# Nanobody replacements against the helicase inhibitor G39P

An aspartate on the target's first helix sits at the centre of this site, ringed by polar, charged and aromatic residues from two loops of the starting nanobody. The target is a replicative helicase inhibitor G39P N-terminal domain-containing protein. Nothing here rests on measurement: all structures and outcomes are computed.

Target sequence: MITRSDALDIMTAVIAAHPRTAPRWHDDPDAARATADIWAKMFNRHNLAAPDILEAVIVRAADTPQTAPEPGELVAAARQIRQDRASREQGDRDQRALHEAKIDRKIANFAGNFGMEIDGPIR

Starting nanobody: QLQLVESGGGLVQAGGSMRLSCAASGSIFLNRMGWHRQAPGKQRELVAAIEDDRTYYDDSVKGRFTISRDNTKNTVYLQMNSLKVEDTAVYYCARIFRFGNGPLYYWGQGTQVTVSS

In silico complex, binder last:
């Protein structure tokens, strides 16, 4: 279940990926928290997991770097990422381990770009 | 860019008090924040954390340390009372990210706290 705090972390990832076009949420912290509540509800409507939403941020930024995403775009992308993963895992059990390692590397690379330090496996 | 800058450390006698500050700058805003410490030869350990109105304290500091934040100043504080020599460490402020699988930390540079007997 995505909390307000989880949504704030996702919004921070959007700022990091789109420094020139992301909304200036830091200018009004109360409005940013209200926005995060709405984002969390949107993600939870589709039972999305935070790793898939973060991958959606990364993929969207790579494909369309000119503008920061609307939250509905992140929902659609995360649902597709989840579905693509489920289809592969249904066909091959060894692919789960490889997929999890790939996600961990993407998260580590994102964290490294922003000076973050990982304290153990990201799962 | 994101920066966390700790201040307020120094030398204090056992039984004394000290207040650490962590100012956040750049485009990040406060969310899950923590104070960690690392004594010589030991691993960095979580001392206190804050998320919204919820707080966490390690058992070794509970009742002596208080974490708080001022969102208007974009600053997190650690009030340390009844200091012991065992509290001597480098204290780090961290922004704690969770993406459902485990914590990611964005660290400040650290501030030395030395408690003399």
């Amino acid at each position: 279940m995505i909390t307000r705090s989880d949504a704030l972390d996702i919004m921070t990832a959007v700022i990091a990926a789109h420094p020139r076009t992301a909304p200036r949420w830091h200018d009004d912290p109360d409005a940013a928290r209200a926005t995060a509540d709405i984002w969390a509800k949107m993600f939870n409507r589709h039972n999305l997991a935070a790793p898939d939403i973060l991958e959606a941020v990364i993929v969207r930024a790579a494909d369309t770097p000119q503008t920061a995403p609307e939250p509905g775009e992140l929902v659609a992308a995360a649902r597709q990422i989840r579905q693509d993963r489920a289809s592969r895992e249904q066909g091959d059990r060894d692919q789960r381990a490889l997929h999890e390692a790939k996600i961990d590397r993407k998260i580590a690379n994102f964290a490294g770009n922003f000076g973050m330090e990982i304290d153990g496996p990201i799962r | 860019q994101l920066q966390l800058v700790e201040s307020g450390g120094g030398l204090v006698q056992a039984g004394g008090s000290m207040r650490l500050s962590c100012a956040a700058s750049g485009s990040i805003f406060l969310n899950r924040m923590g104070w960690h410490r690392q004594a010589p030869g030991k691993q960095r350990e979580l001392v206190a954390a804050i998320e919204d109105d919820r707080t966490y304290y390690d058992d070794s500091v509970k009742g002596r340390f208080t974490i708080s934040r001022d969102n208007t100043k974009n600053t997190v504080y650690l009030q340390m009372n009844s200091l012991k020599v065992e509290d001597t460490a480098v204290y780090y402020c961290a922004r704690i990210f969770r993406f459902g699988n485990g914590p990611l930390y964005y660290w400040g540079q650290g501030t030395q706290v030395t408690v003399s007997s």

Numbering is sequential along each chain and follows no antibody scheme. Every replacement is in the binder, and each mutant is compared with the parent sequence, the best design so far.

## 1. D52N, F97Y, G100E

There is reason to expect that D52N, F97Y and G100E together make binding much weaker. In the parent, CDR2 Asp52 forms a salt bridge with target Arg4, CDR3 Phe97 lies against target Asp9, Thr12 and Met116, and CDR3 Gly100 has no steady partner. The mutant cannot be placed reliably on the target, so no single replacement can be blamed.

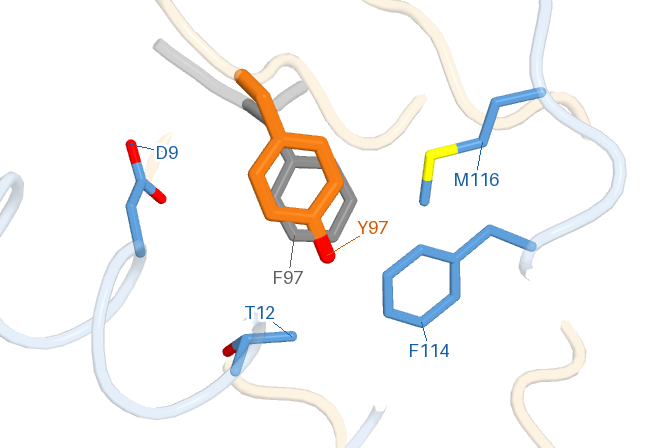
F97Y near target Asp9, Thr12 and Met116, with the old side chain gray, the new one orange and target residues blue. In every panel, a dashed line is a polar contact in that particular model; the text goes by what most predictions agree on, which may be fewer bonds.

## 2. F29L, R32N, E51L

Computed for F29L, R32N and E51L: weaker binding. In CDR1, residue 29 leaves target Leu8 and Ile15 for Met11, Trp25 and His26, while residue 32 trades salt bridges with target Asp6 and Asp9 for a hydrogen bond to Asp9. CDR2 residue 51 loses its hydrogen bond to target Ser5. Lost charge pairing is a plausible cost, though it is not isolated.

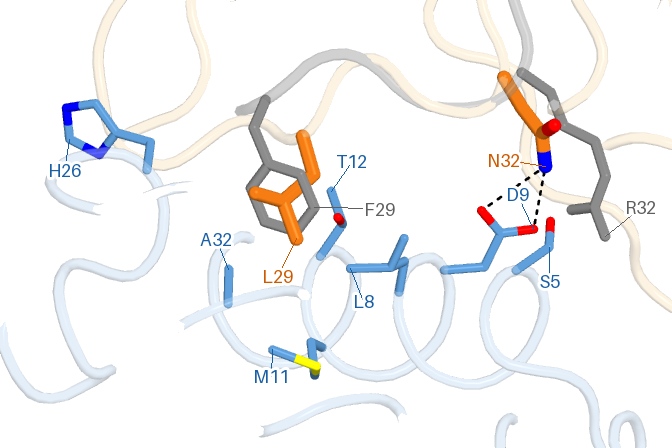
F29L and R32N near target Leu8, Asp9, Met11 and His26.

## 3. E51D, G102I, P103Y

The mutant with E51D, G102I and P103Y shows improved predicted binding. CDR3 positions 102 and 103 only graze the target in the parent. Now Ile102 rests on target Pro51 and Ile107, and the binder's Tyr103 forms a main-chain hydrogen bond with target Asp119. In CDR2, the shorter Asp51 gives up the hydrogen bond to target Ser5. All three replacements enter the parent sequence.

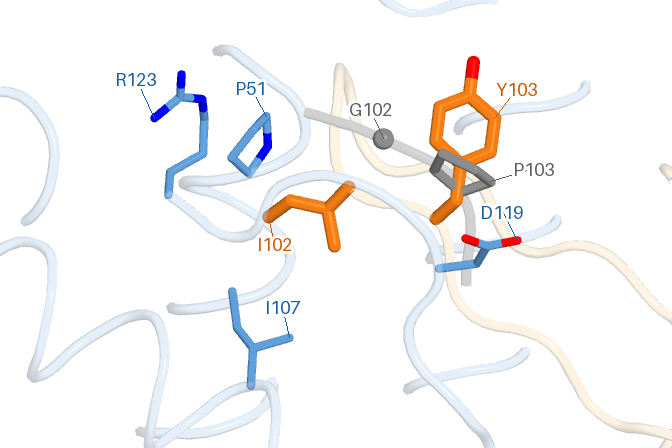
P103Y and G102I near target Pro51, Ile107 and Asp119.

## 4. Y103P

With the reversion Y103P, predicted binding falls below that of the parent sequence. The main-chain bond to target Asp119 disappears, and binder Ile102 loses target Pro51. Proline has no amide hydrogen and restricts the backbone, which probably makes it a poor partner for this target loop.

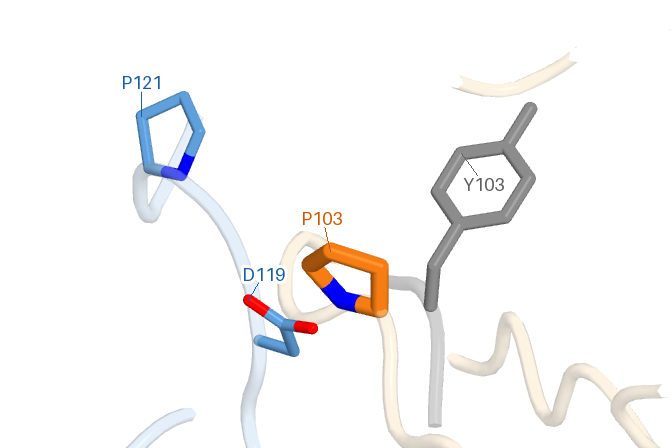
Y103P near target Asp119 and Pro121.

## 5. I102G

With I102G, the binder's modelled hold on the target loosens. Glycine has no side chain to reach target Pro51 and Ile107 and only brushes Ile122. Binder Phe99 also loses target Ile10 and Ala50. The two reversions suggest that Ile102 and Tyr103 each contribute to the binder, and both stay.

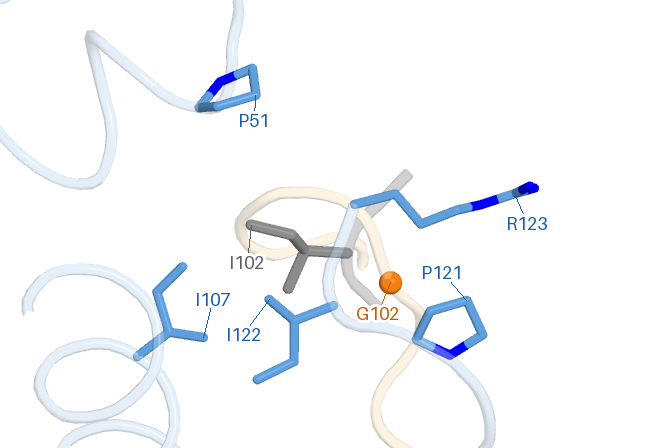
I102G near target Pro51, Ile107 and Ile122.

## 6. Y105H

Y105H is expected to make binding neither stronger nor weaker. Like tyrosine, histidine at this CDR3 position leans on target Asp119 and pairs with target Glu117 through the main chain, a bond that needs no particular ring. The parent keeps tyrosine.

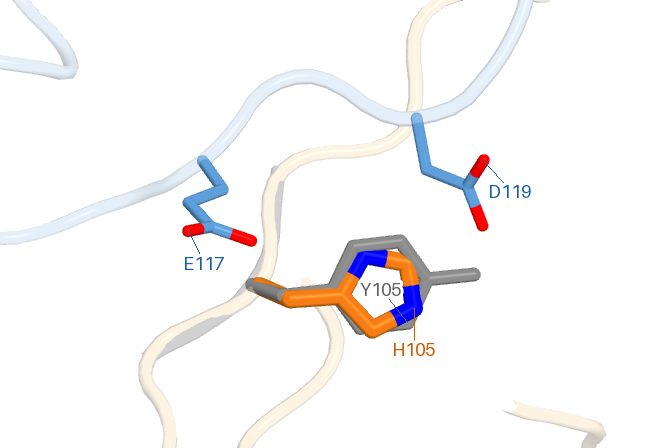
Y105H beside target Glu117 and Asp119.

## 7. R95Q, F97Y, L104N

Computed for R95Q, F97Y and L104N, all in CDR3: much weaker binding. Neutral Gln95 loses the salt bridge to target Asp9, and binder Tyr97 retains only target Thr12. Binder Asn104 abandons the nonpolar target patch of Phe110, Ala111, Met116 and Ile118. The whole nanobody shifts, and the individual costs cannot be separated.

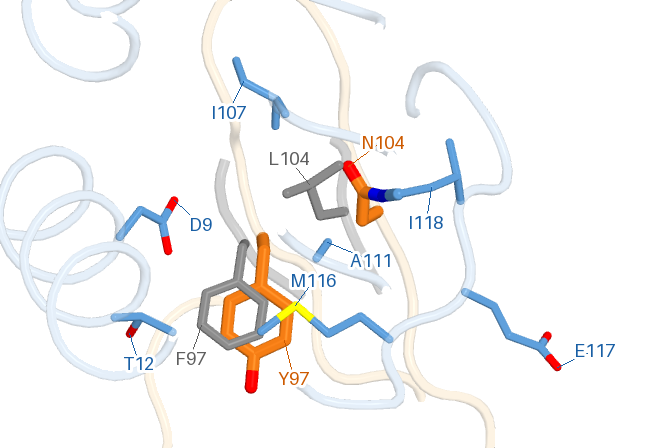
L104N and F97Y near target Asp9, Thr12, Ala111, Met116 and Ile118.

## 8. F99L

The F99L mutant shows sharply reduced predicted binding. CDR3 Phe99 spans two target helices, touching Asp9 and Ile10 on one and Ala50 and Leu54 on the other. Leucine keeps only Leu54 of these and picks up target Ile107. It seems too small to bridge the helices as the ring does.

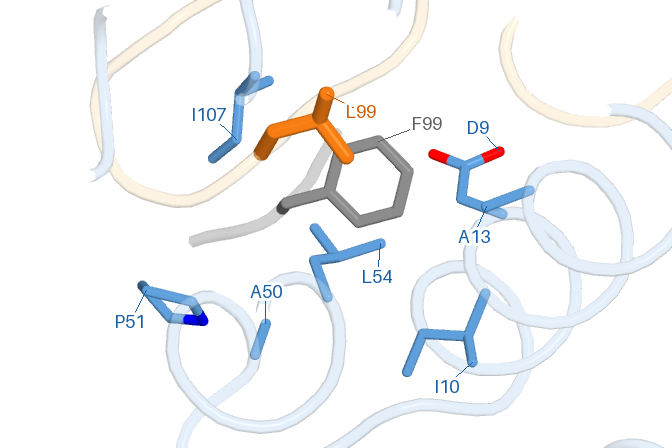
F99L among target Asp9, Ile10, Ala50, Leu54 and Ile107.

## 9. F99M, N101W, Y103N

The mutant with F99M, N101W and Y103N greatly underperforms the parent sequence in predicted binding. In CDR3, Met99 meets target Leu54 and Phe110 but misses the first helix. Binder Trp101 adds target Pro51 and Ile122, while binder Ile102 loses that proline. Binder Asn103 preserves the main-chain bond to target Asp119. Losing the ring at 99 is a likely contributor, given F99L.

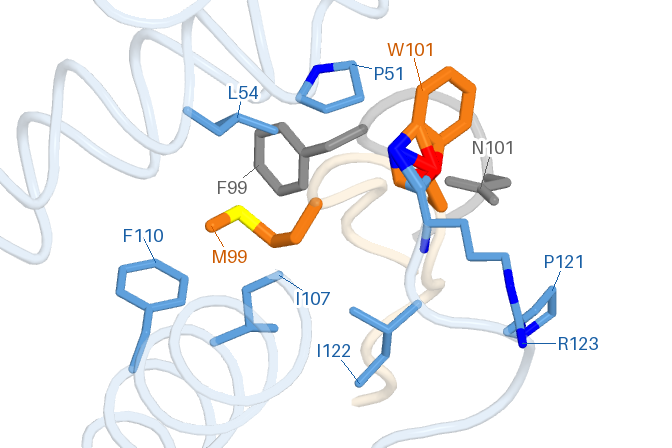
F99M and N101W near target Pro51, Leu54, Phe110 and Ile122.

## 10. F97N

With F97N, the binder's predicted hold loosens greatly. The parent's ring covers target Asp9, Thr12 and Met116, whereas the mutant has no dependable bound arrangement. A small polar amide probably cannot replace that nonpolar cover.

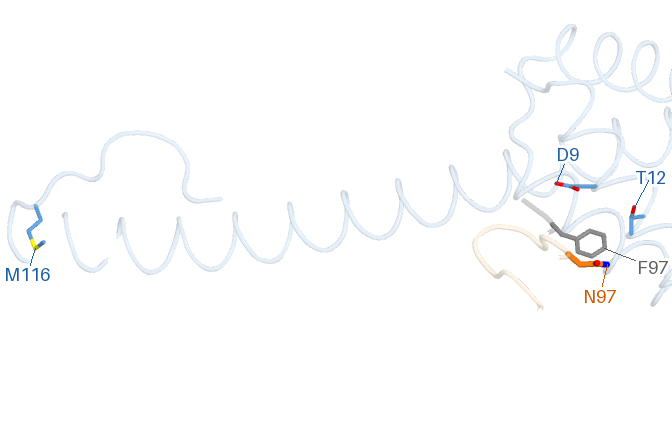
F97N near target Asp9, Thr12 and Met116.

## 11. Y105V

There is reason to expect that Y105V makes binding stronger. Valine keeps the main-chain bond to target Glu117 and the contact with Asp119, so local contacts do not explain the gain. Elsewhere, binder Arg32 gains a hydrogen bond to the backbone of target Ser5, and binder Phe99 reaches target Ala13. Val105 joins the parent sequence.

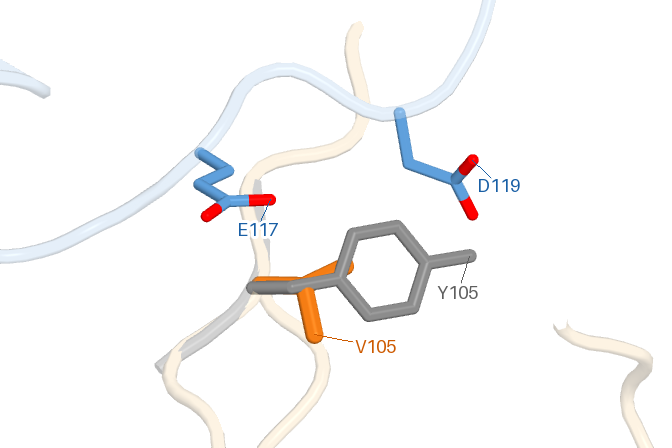
Y105V beside target Glu117 and Asp119.

## 12. N31Q

Computed for N31Q: far weaker binding. CDR1 Asn31 hydrogen-bonds to target Asp9 and to both the side chain and backbone of Ser5, while resting against Leu8. With glutamine, the nanobody's placement becomes uncertain. The amide is the same, so the extra methylene probably puts it out of register with these partners.

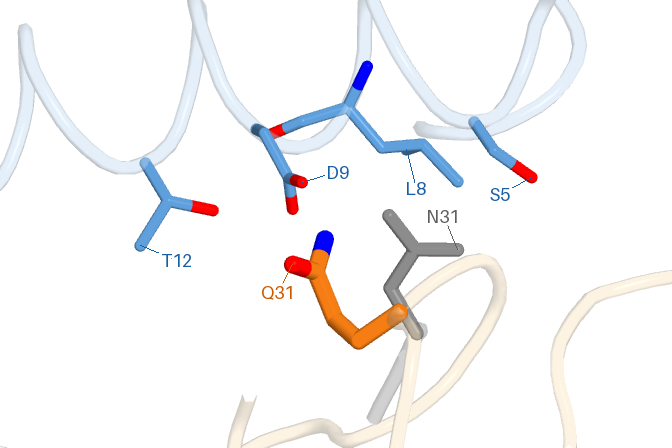
N31Q, laid onto the parent's pose, near target Ser5, Leu8 and Asp9.

## 13. F97L

The F97L mutant shows improved predicted binding. Leucine touches target Asp9, Thr12 and Met116 just as phenylalanine does, and binder Arg32 loses its bond to the backbone of target Ser5, so the contacts leave the gain unexplained. Read beside F97N, this suggests that the position needs nonpolar character but no ring. Leu97 is carried forward.

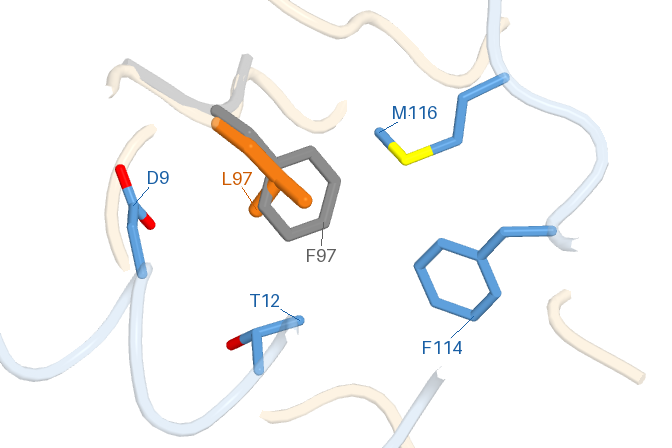
F97L near target Asp9, Thr12, Phe114 and Met116.

## 14. F99L

Made in the updated parent sequence, F99L underperforms it by a wide margin in predicted binding. Phenylalanine contacts target Asp9, Ile10, Ala13, Ala50 and Leu54, but leucine reaches only Leu54. Binder Ile102 also slips off target Pro51 and Leu54. The exchange that suits binder position 97 apparently leaves this site underfilled.

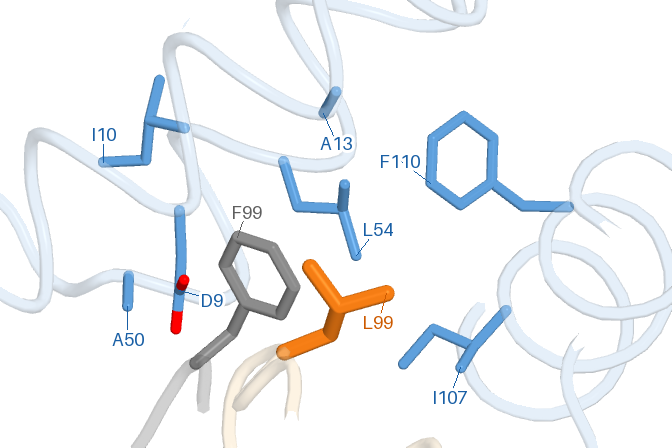
F99L among target Asp9, Ile10, Ala13, Ala50 and Leu54.

## 15. D52N, F99G, Y106N

With D52N, F99G and Y106N, the modelled hold loosens severely. Binder residue 52 exchanges its salt bridge to target Arg4 for contact with Leu8 and a hydrogen bond to Arg33. In CDR3, Gly99 vacates the ring's site, and Asn106 hydrogen-bonds to the backbone of target Gly115, which tyrosine had lain against. The nanobody shifts, pulling its Phe29 off target Leu8, Ile15 and Trp25. The missing ring at 99 probably matters, but is not isolated here.

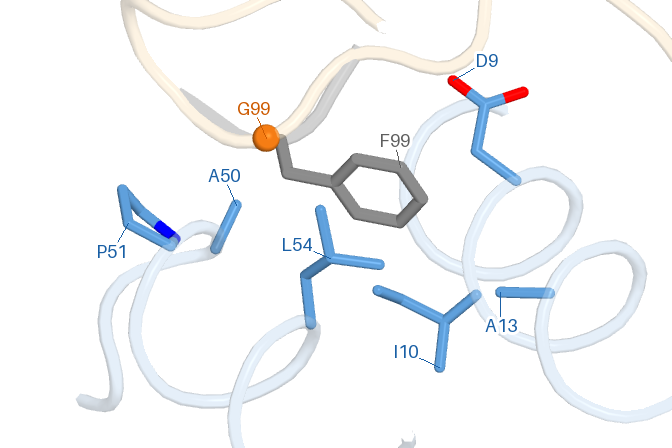
F99G among target Asp9, Ile10, Ala50, Pro51 and Leu54.

## 16. L104F

L104F is expected to leave binding about as strong as before. The ring keeps target Phe110, Ala111 and Met116 and trades Ile118 for Ile107. This nonpolar patch seems to accept either hydrophobic shape. The parent keeps leucine.

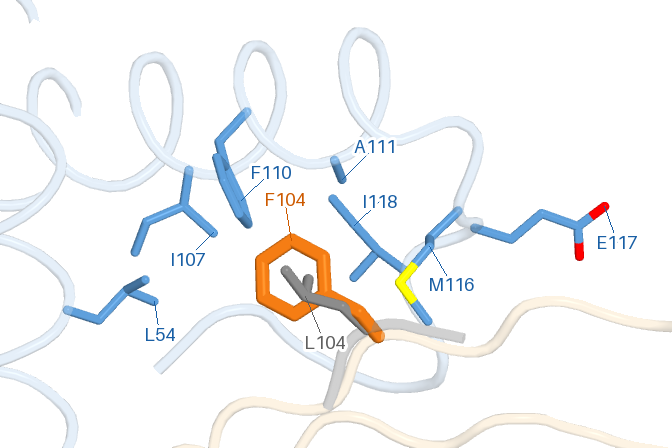
L104F near target Ile107, Phe110, Ala111, Met116 and Ile118.

## 17. V105M

Computed for V105M: essentially unaltered binding. Methionine retains the main-chain bond to target Glu117 and the contact with Asp119. Since an unbranched side chain matches valine, branching is unlikely to explain valine's advantage over tyrosine. Valine stays.

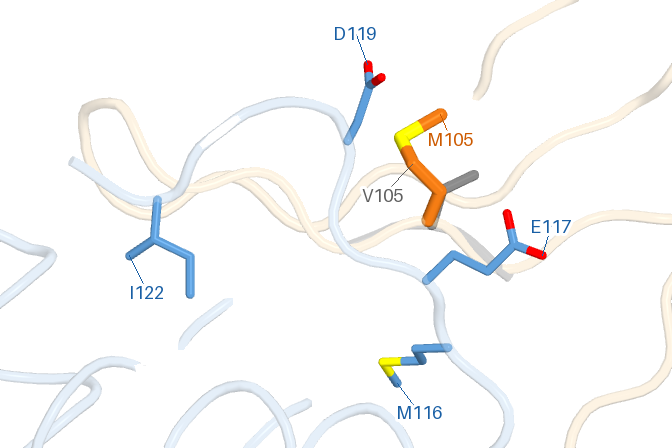
V105M beside target Glu117 and Asp119.

## The best design and what the target favors

The best design carries E51D, F97L, G102I, P103Y and Y105V. It is predicted to bind far better than the starting nanobody, with a confidently modelled interface.

Final sequence: QLQLVESGGGLVQAGGSMRLSCAASGSIFLNRMGWHRQAPGKQRELVAAIDDDRTYYDDSVKGRFTISRDNTKNTVYLQMNSLKVEDTAVYYCARILRFGNIYLVYWGQGTQVTVSS

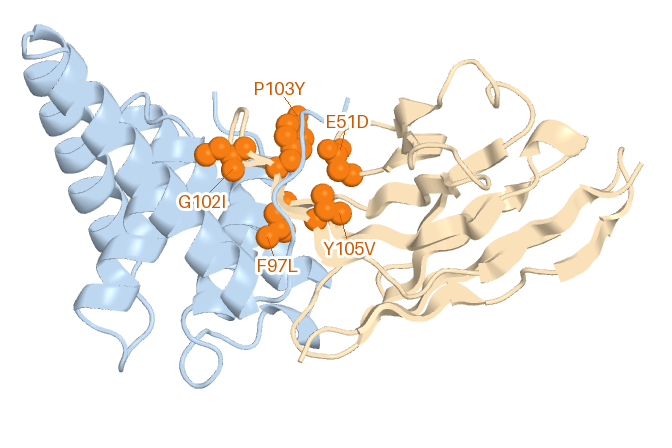
The final complex, with the target pale blue, the binder pale orange and side chains that differ from the start as orange spheres.

Along the target's first helix, the predictions favor closely fitted polar partners. Binder Asn31 has the length to meet target Ser5 and Asp9. Binder Arg32 and Arg95 pair with that aspartate, and binder Asp52 with target Arg4, although these charges are only tested alongside other replacements.

In CDR3, the predictions favor phenylalanine at 99 to span two helices, leucine at 97, isoleucine at 102, and leucine or phenylalanine at 104. Binder positions 103 and 105 hold target Asp119 and Glu117 through the main chain, with tyrosine serving at 103 and valine or methionine at 105. The changes to avoid in the binder are a longer amide at 31, a polar group at 97, loss of the ring at 99, glycine at 102 and proline at 103.